# Designing a minibinder against deoxyribokinase

This site on bacterial deoxyribokinase poses a mixed chemical problem. Exposed strand edges offer backbone hydrogen bonds, hydrophobic side chains lie between them, and charged residues sit nearby. A binder has to accommodate all of these at once.

Target sequence: MDKNRAPRITIVGSFMTDLMSRSPRLPSPGETVMGGPFKMGPGGKGTNQAVTAARLGAEVNIVASLGNDEFGNMAYDTLSKEGIGVGFVKQVDGVSTGAALIIVDDSGGENMIVVAPGSNSFLGVDDVERAREVIESSDCVVMQLEIPLPTVEYCAELAHGAGARVVLDPAPAPNKPLGDELLHFVDVLTPNENEASLISGIEVTDLASAEQAARSLVNRGCGTVIITMGSSGVLAFDGNEVLHVPAFNVKAVDTTGAGDAFNGALAVSLAEAKDLHEACVFASAVAGISVTRIGTSVAIPHREEVCEFLRGKHLS

Starting binder, 68 residues: MKLKLDEIKEYDDDDGNGVIEFYAKDDDGTRYQIELIYDKDDDDDDDDDDDYYYYDGQVQITLRRTKR

Predicted starting complex, target first:
Amino acid sequence: MDKNRAPRITIVGSFMTDLMSRSPRLPSPGETVMGGPFKMGPGGKGTNQAVTAARLGAEVNIVASLGNDEFGNMAYDTLSKEGIGVGFVKQVDGVSTGAALIIVDDSGGENMIVVAPGSNSFLGVDDVERAREVIESSDCVVMQLEIPLPTVEYCAELAHGAGARVVLDPAPAPNKPLGDELLHFVDVLTPNENEASLISGIEVTDLASAEQAARSLVNRGCGTVIITMGSSGVLAFDGNEVLHVPAFNVKAVDTTGAGDAFNGALAVSLAEAKDLHEACVFASAVAGISVTRIGTSVAIPHREEVCEFLRGKHLS
Amino acid sequence: MKLKLDEIKEYDDDDGNGVIEFYAKDDDGTRYQIELIYDKDDDDDDDDDDDYYYYDGQVQITLRRTKR
Repeated sequence: MDKNRAPRITIVGSFMTDLMSRSPRLPSPGETVMGGPFKMGPGGKGTNQAVTAARLGAEVNIVASLGNDEFGNMAYDTLSKEGIGVGFVKQVDGVSTGAALIIVDDSGGENMIVVAPGSNSFLGVDDVERAREVIESSDCVVMQLEIPLPTVEYCAELAHGAGARVVLDPAPAPNKPLGDELLHFVDVLTPNENEASLISGIEVTDLASAEQAARSLVNRGCGTVIITMGSSGVLAFDGNEVLHVPAFNVKAVDTTGAGDAFNGALAVSLAEAKDLHEACVFASAVAGISVTRIGTSVAIPHREEVCEFLRGKHLS
Repeated sequence: MKLKLDEIKEYDDDDGNGVIEFYAKDDDGTRYQIELIYDKDDDDDDDDDDDYYYYDGQVQITLRRTKR
């Protein structure tokens, strides 16, 4: 990789409109309840990771599928403002842009959650193929599990075969185990504790069981496995060495999107040819800063902020 | 309550309020409409956070059973 140019990262993934309202209680059928406050903003793991990478100085393209609607306009606006290449973003007529609504029940009951993959379900092999040249020339290709698994499998094989580093954030946790064929094309797998448990079949509750799960997944074909563990930091195994990077001590305000901040930053660091330890420290710093702020992609620091944060930790 | 979304519609009503309608179903196949009505004049477009719409006024949240 040429260290004198910006890292090139292609995200193949999602946009989701995130909607949240608080409510004193959930309505029953036929009922109107006055709630608030209401917030609506850009989200989706693919978009959040693309924004993270862009703010950290990467040259980013996204391969994504939107509806032909106002939420799709929000997606284009978000991506364009961050300087992310949209030449491989499509809009599908007759299908809504992906969305997640959470109505928070202040009475202490279970929240109402409505999730629609929407147009994300229409991101297919043909879309990856149209982006073939940009995918094959990328330093890293980053994917999550908010698009169809056959598309992820196709892209992983294509990118890996071209020498691009395949980073898979296996989130949300899949309904069934990931196949060995896919794992053989994944250079870096980044599950959290729950995802690692489901994918490996080994319950992850501490560093020892995290190491067992990471080793198991590398034995199944992954290059490197990095298990994120919240306030316990990350545990990584690259087939040779086990590495534990503790979390930075910060006052968390909103942990939503911390995984996306970690993955976007990790991809940038790896694209810059940093070693595994440096990459995990950098990604942990980016995630650490993001959780001190409300929101997902809007909480992502720019490169200068991360460098200053890291300098402060070394000079203290 | 977890619902699977079939369709979203978004528009402004005659009074200039934002309206978002979610058409969804539960695990039993029962169909619902969830409707949010909010005052777009409370939008913080001039905030430092251009990608984030925050409405601190009241929101009407209506749940209906539907055939759709």

Each design makes changes to the binder and is compared with the running best, initially the starting sequence. All structures and binding effects described here come from computation, and none has been measured.

## Design 1

Q: What do F22→L and D51→S do to the starting binder?

A: Predicted affinity increases. The smaller L22 keeps the strand's contact with target L101 and gives up target L19, which binder I20 picks up. Loop residue D51 lies against target P42 and near the like charge of target E82, whereas S51 has no lasting contact. Relief of that repulsion may help, although neither change is tested alone. Both are carried forward.

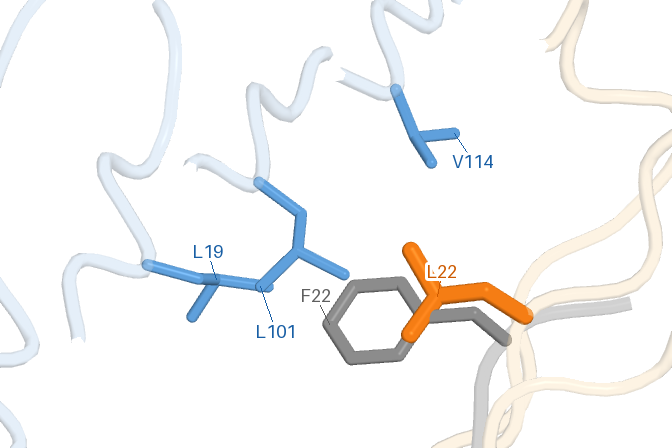
F22→L beside target L19, L101 and V114, with the old side chain gray, the new one orange and target residues blue. Here and below, any dashes link polar atoms that lie close in one sampled model; the text follows the consensus of the predictions, so the two can differ.

## Design 2

Q: How does the binder fare with A24→S and L63→D?

A: It is a much poorer predicted binder. A24 only grazes target V114, and S24 makes no persistent contact. L63 rests on target P27, S28, P29 and M112 while its backbone pairs with target G30 and E31. Aspartate keeps all of this except M112, but placing a charge against prolines, near a glutamate, is probably costly. The running best stands.

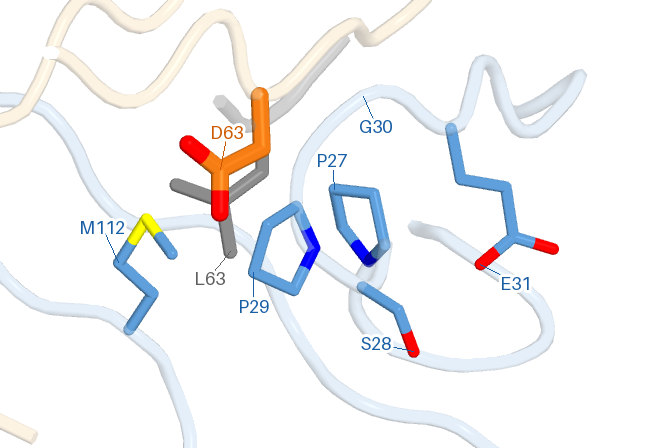
L63→D with target P27 through E31 and M112.

## Design 3

Q: What follows from the neighboring strand changes Y54→W and Y55→V?

A: Predicted affinity is essentially unchanged. Tryptophan keeps the tyrosine's packing on target M40, G41, P42 and M74 and adds target F15, T17 and A75, but loses a hydrogen bond to the M74 backbone. V55, like Y55, touches target F38 and M40 and pairs with the M40 backbone. The broader contact brings no net benefit, and neither change is kept.

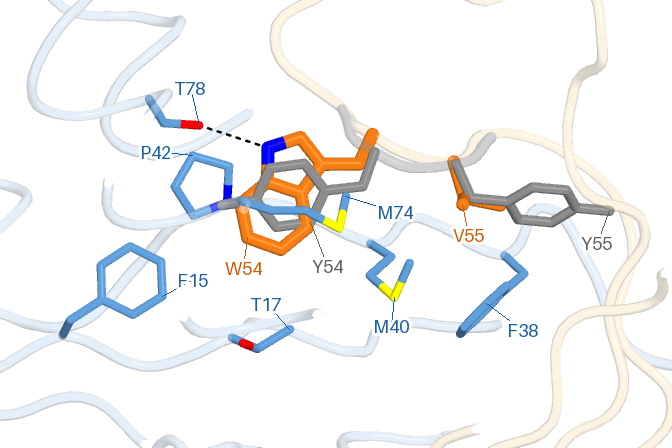
Y54→W and Y55→V among target F15, T17, F38, M40, P42, M74 and T78.

## Design 4

Q: What happens when Y38→F accompanies L63→D?

A: The predicted effect is strongly negative, so both are discarded. Without its hydroxyl, binder residue 38 still meets target F38 but no longer target M40. D63 again loses target M112. Two large setbacks now share this aspartate, making it the likelier cause.

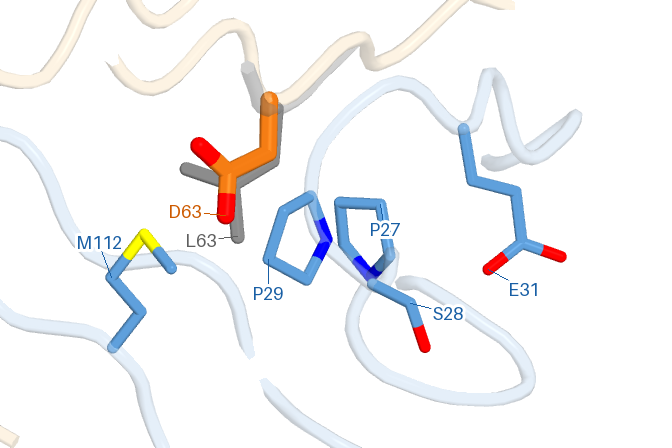
L63→D beside target P27, S28, P29, E31 and M112.

## Design 5

Q: What is the result of L5→M with Y38→D?

A: Predicted affinity decreases sharply. On the binder's first strand, M5 retains target V114 and A116, reaches target A99 and V115, and adds a backbone hydrogen bond to V115. D38, however, loses the tyrosine's contacts with target F38 and M40. Replacing an aromatic cover for this hydrophobic patch with a short acid plausibly outweighs any gain. The running best stays.

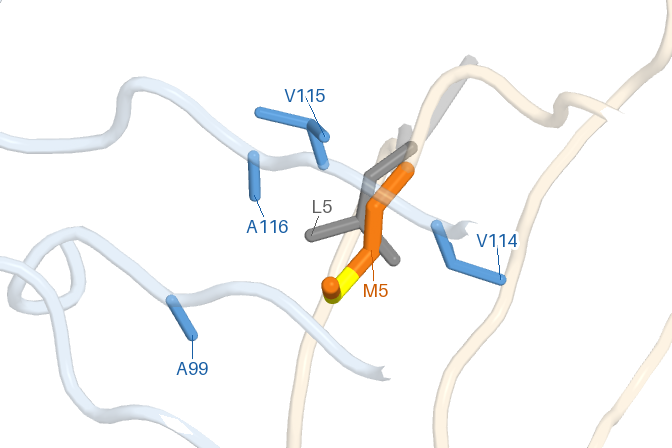
L5→M with target A99, V114, V115 and A116.

## Design 6

Q: How do I34→N and I61→V affect the complex?

A: This is a far poorer predicted binder, and it is set aside. In the running best, I34 contacts target M112, while I61 sits on target P27 and I103 and pairs with the backbone of target V33. The new complex cannot be modelled reliably, so its contacts are unknown. One change adds polarity and the other removes bulk, which could weaken the interface or the binder's own fold.

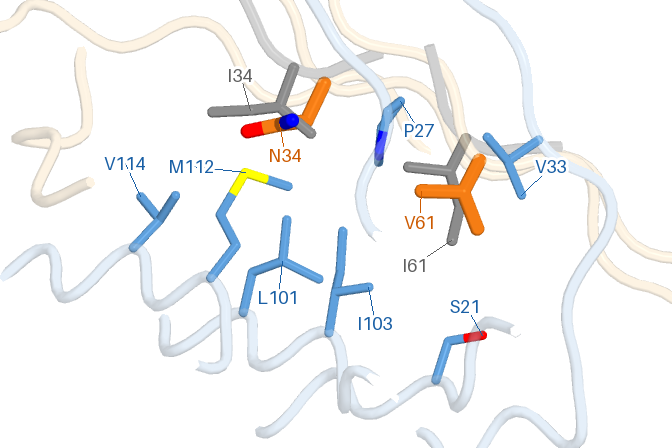
I61→V and I34→N with target S21, P27, V33, L101, I103, M112 and V114.

## Design 7

Q: What comes of Y54→V and L63→R?

A: Predicted affinity decreases. V54 touches only target K39, giving up the tyrosine's packing and hydrogen bonds around target M40, M74 and T78. R63 gains a hydrogen bond to the backbone of target P27 but loses target M112. Either change could be responsible, and neither is retained.

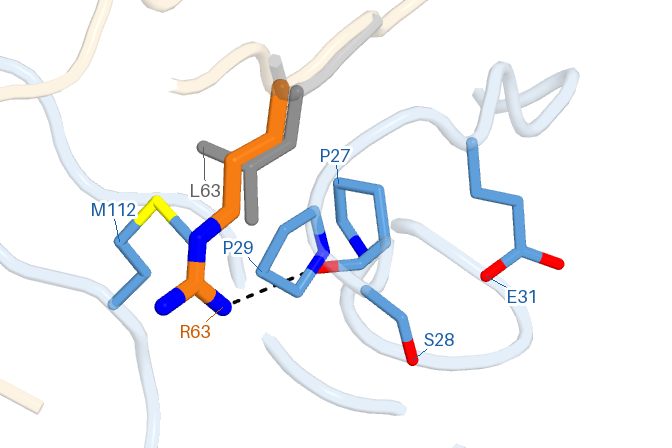
L63→R near target P27, S28, P29, E31 and M112.

## Design 8

Q: What do L3→I and L36→S bring?

A: The predicted effect is large and negative, leaving the running best in place. L3 lies on target V114 and pairs with the backbone of target I113, and L36 lies on target F38. The variant yields no trustworthy binding arrangement. Losing a hydrophobic strand residue to serine is a plausible cause, but the different branching of isoleucine may also matter.

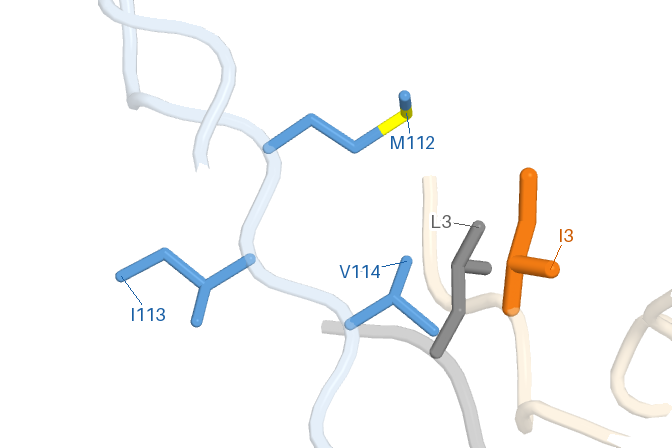
L3→I beside target M112, I113 and V114.

## Design 9

Q: How does E10→Y combine with L63→R?

A: The pair makes a poorer predicted binder and is dropped. Y10 removes an acid from beside target D69 and E70 and packs against target M40, E70 and F71, which looks chemically reasonable. R63 again bonds to the backbone of target P27, and this time keeps target M112. If arginine is the problem, its charge or shape must matter beyond that contact.

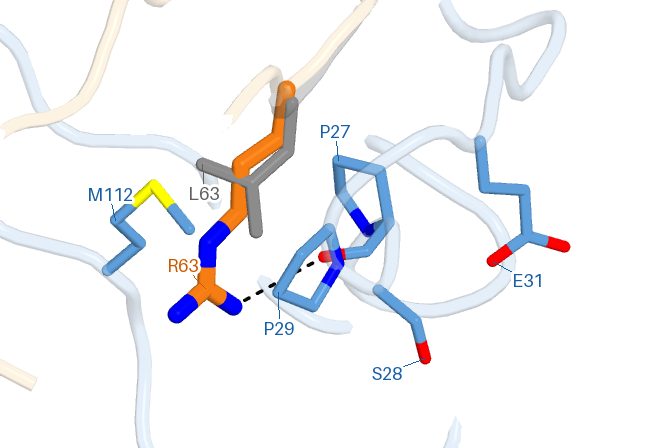
L63→R with target P27, S28, P29, E31 and M112.

## Design 10

Q: Do D49→T and Y53→F make a difference?

A: The predicted effect is neutral. Loop position 49 has no stable target contact as either residue, and F53 rests on target K39 just as Y53 does. The acid and the hydroxyl both appear dispensable here, but the running best is not replaced.

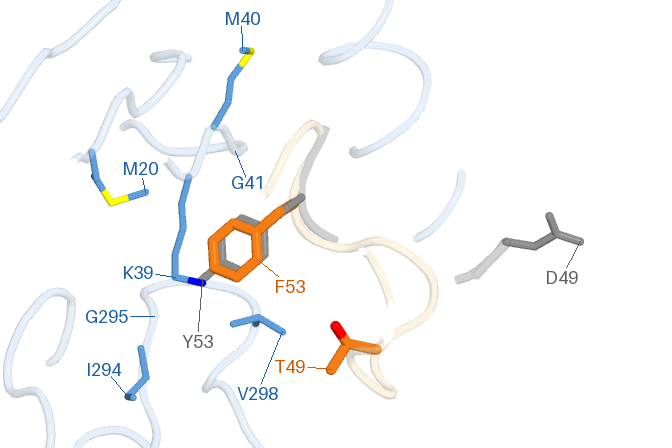
Y53→F and D49→T with target M20, K39, M40, G41, I294, G295 and V298.

## Design 11

Q: Where do L5→A and V59→L take the binder?

A: Predicted affinity increases, and both changes join the running best. A5 gives up target V114, keeps target A116 and gains a backbone hydrogen bond to target V115. Binder L3 also bonds to V115, and binder K4 reaches target P117. Better strand pairing may help, though the same V115 bonds appear with M5 in design 5, so they do not require a small side chain.

L59 keeps its backbone bond to target G35 and its packing on target F38, where a longer side chain may fit better. Elsewhere, binder L22 leaves target L101, and binder Y54 loses its backbone bond to target M40. The gain cannot be assigned to either change alone.

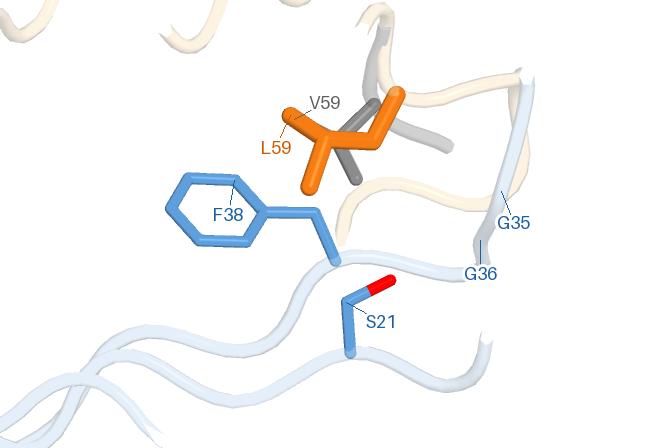
V59→L beside target S21, G35, G36 and F38.

## Design 12

Q: What is the effect of Y52→N with L63→R?

A: The predicted effect is negative. In the loop, Y52 covers target M20 and K39, whereas the small, polar N52 touches target V298 instead. R63 once more bonds to the backbone of target P27, and loses target M112. Arginine has now accompanied a decrease with three different partners, which suggests it suits this spot poorly. Neither change is adopted.

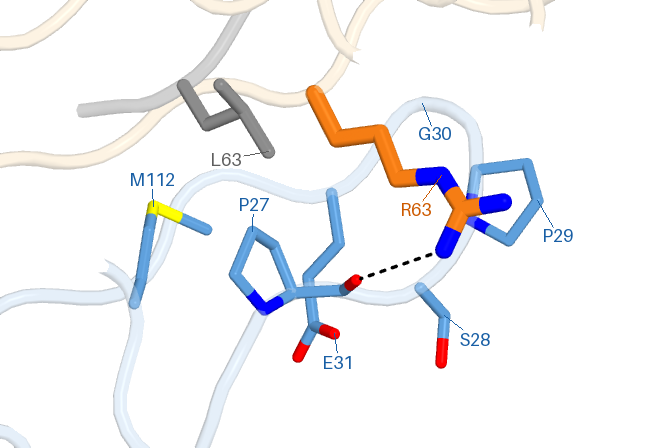
L63→R with target P27 through E31 and M112.

## Design 13

Q: How do the hydrophobic swaps L3→V and L63→F perform?

A: Predicted affinity decreases, so the running best holds. V3 preserves the contact with target V114 and the backbone bonds to target I113 and V115. F63 stays on target P27, S28 and P29 but misses target M112. A rigid ring may fit less well than leucine, although the shorter valine could also contribute.

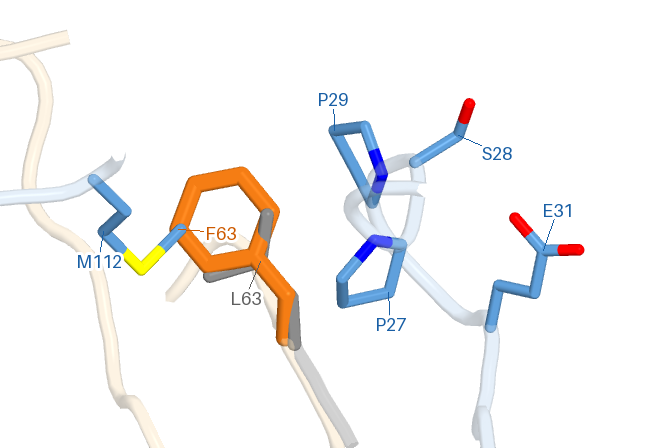
L63→F against target P27, S28, P29, E31 and M112.

## Design 14

Q: What happens with K4→L and E10→Y?

A: Predicted affinity holds steady, and neither change is carried forward. L4 touches target P117 as the lysine does. Y10 removes the like-charge pairing with target D69 and E70 and packs on target D69 and F71. Its apparent harmlessness here points further toward R63 as the liability in design 9.

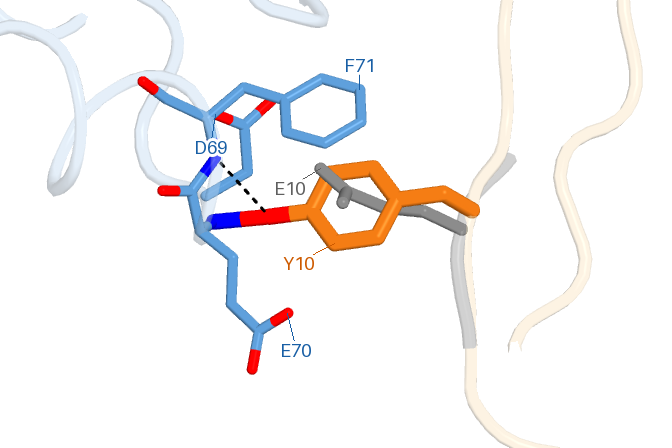
E10→Y beside target D69, E70 and F71.

## Design 15

Q: What do E10→M and T62→R produce?

A: This is an equivalent predicted binder, so the running best remains. M10 packs on target D69 and F71, while binder I20 loses F71. R62 keeps a hydrogen bond to target T32 and adds packing there. Removing the acid at position 10 again brings no net gain, perhaps because water screens the repulsion.

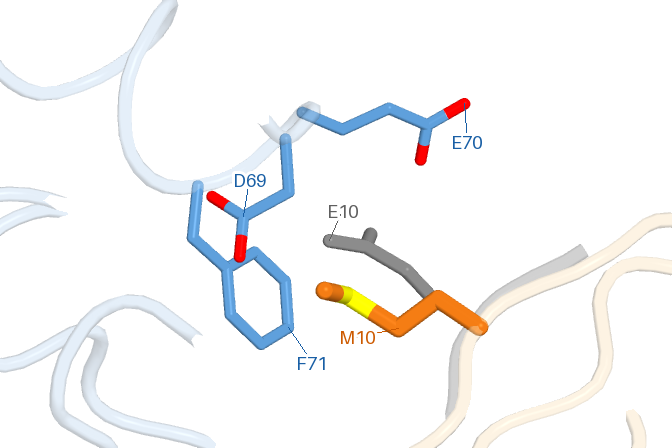
E10→M beside target D69, E70 and F71.

## The overall best

Design 11 is the overall best, carrying L5→A, F22→L, D51→S and V59→L. Its interface is modelled with confidence, and its predicted affinity is far higher than that of the starting binder.

Final sequence: MKLKADEIKEYDDDDGNGVIELYAKDDDGTRYQIELIYDKDDDDDDDDDDSYYYYDGQLQITLRRTKR

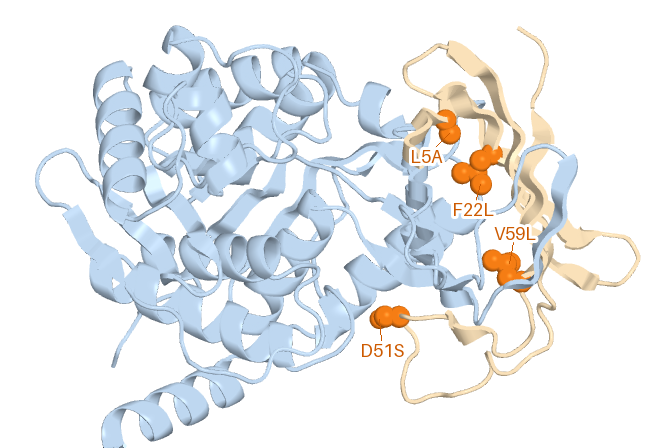
The whole final complex, with the target pale blue, the binder pale orange and side chains that differ from the start as orange spheres.

## What this target wants

The predictions favor backbone pairing along the target's exposed strands. Binder M1, L3 and A5 pair with target N111, I113 and V115, binder Y53 and Y55 with target M40 and F38, and binder L59, I61 and L63 with target G35, V33, E31 and G30.

They also favor hydrophobic side chains between these edges. Leucine fares best at binder position 63, against target P27, P29 and M112. An aromatic residue at 38 covers target F38 and M40, supported by aliphatic residues at 20 and 59. L3, I34, L36 and I61 are worth preserving, as are the rings at 52 and 54. Alanine suffices at 5, and a neutral residue at 51 avoids repulsion from target E82.

The predictions disfavor charge at 63, an acid at 38 and small polar residues at 34 and 36, while positions 4, 10, 49, 53, 55 and 62 tolerate the substitutions tried. Because every change comes paired with another, these single-position preferences remain inferences.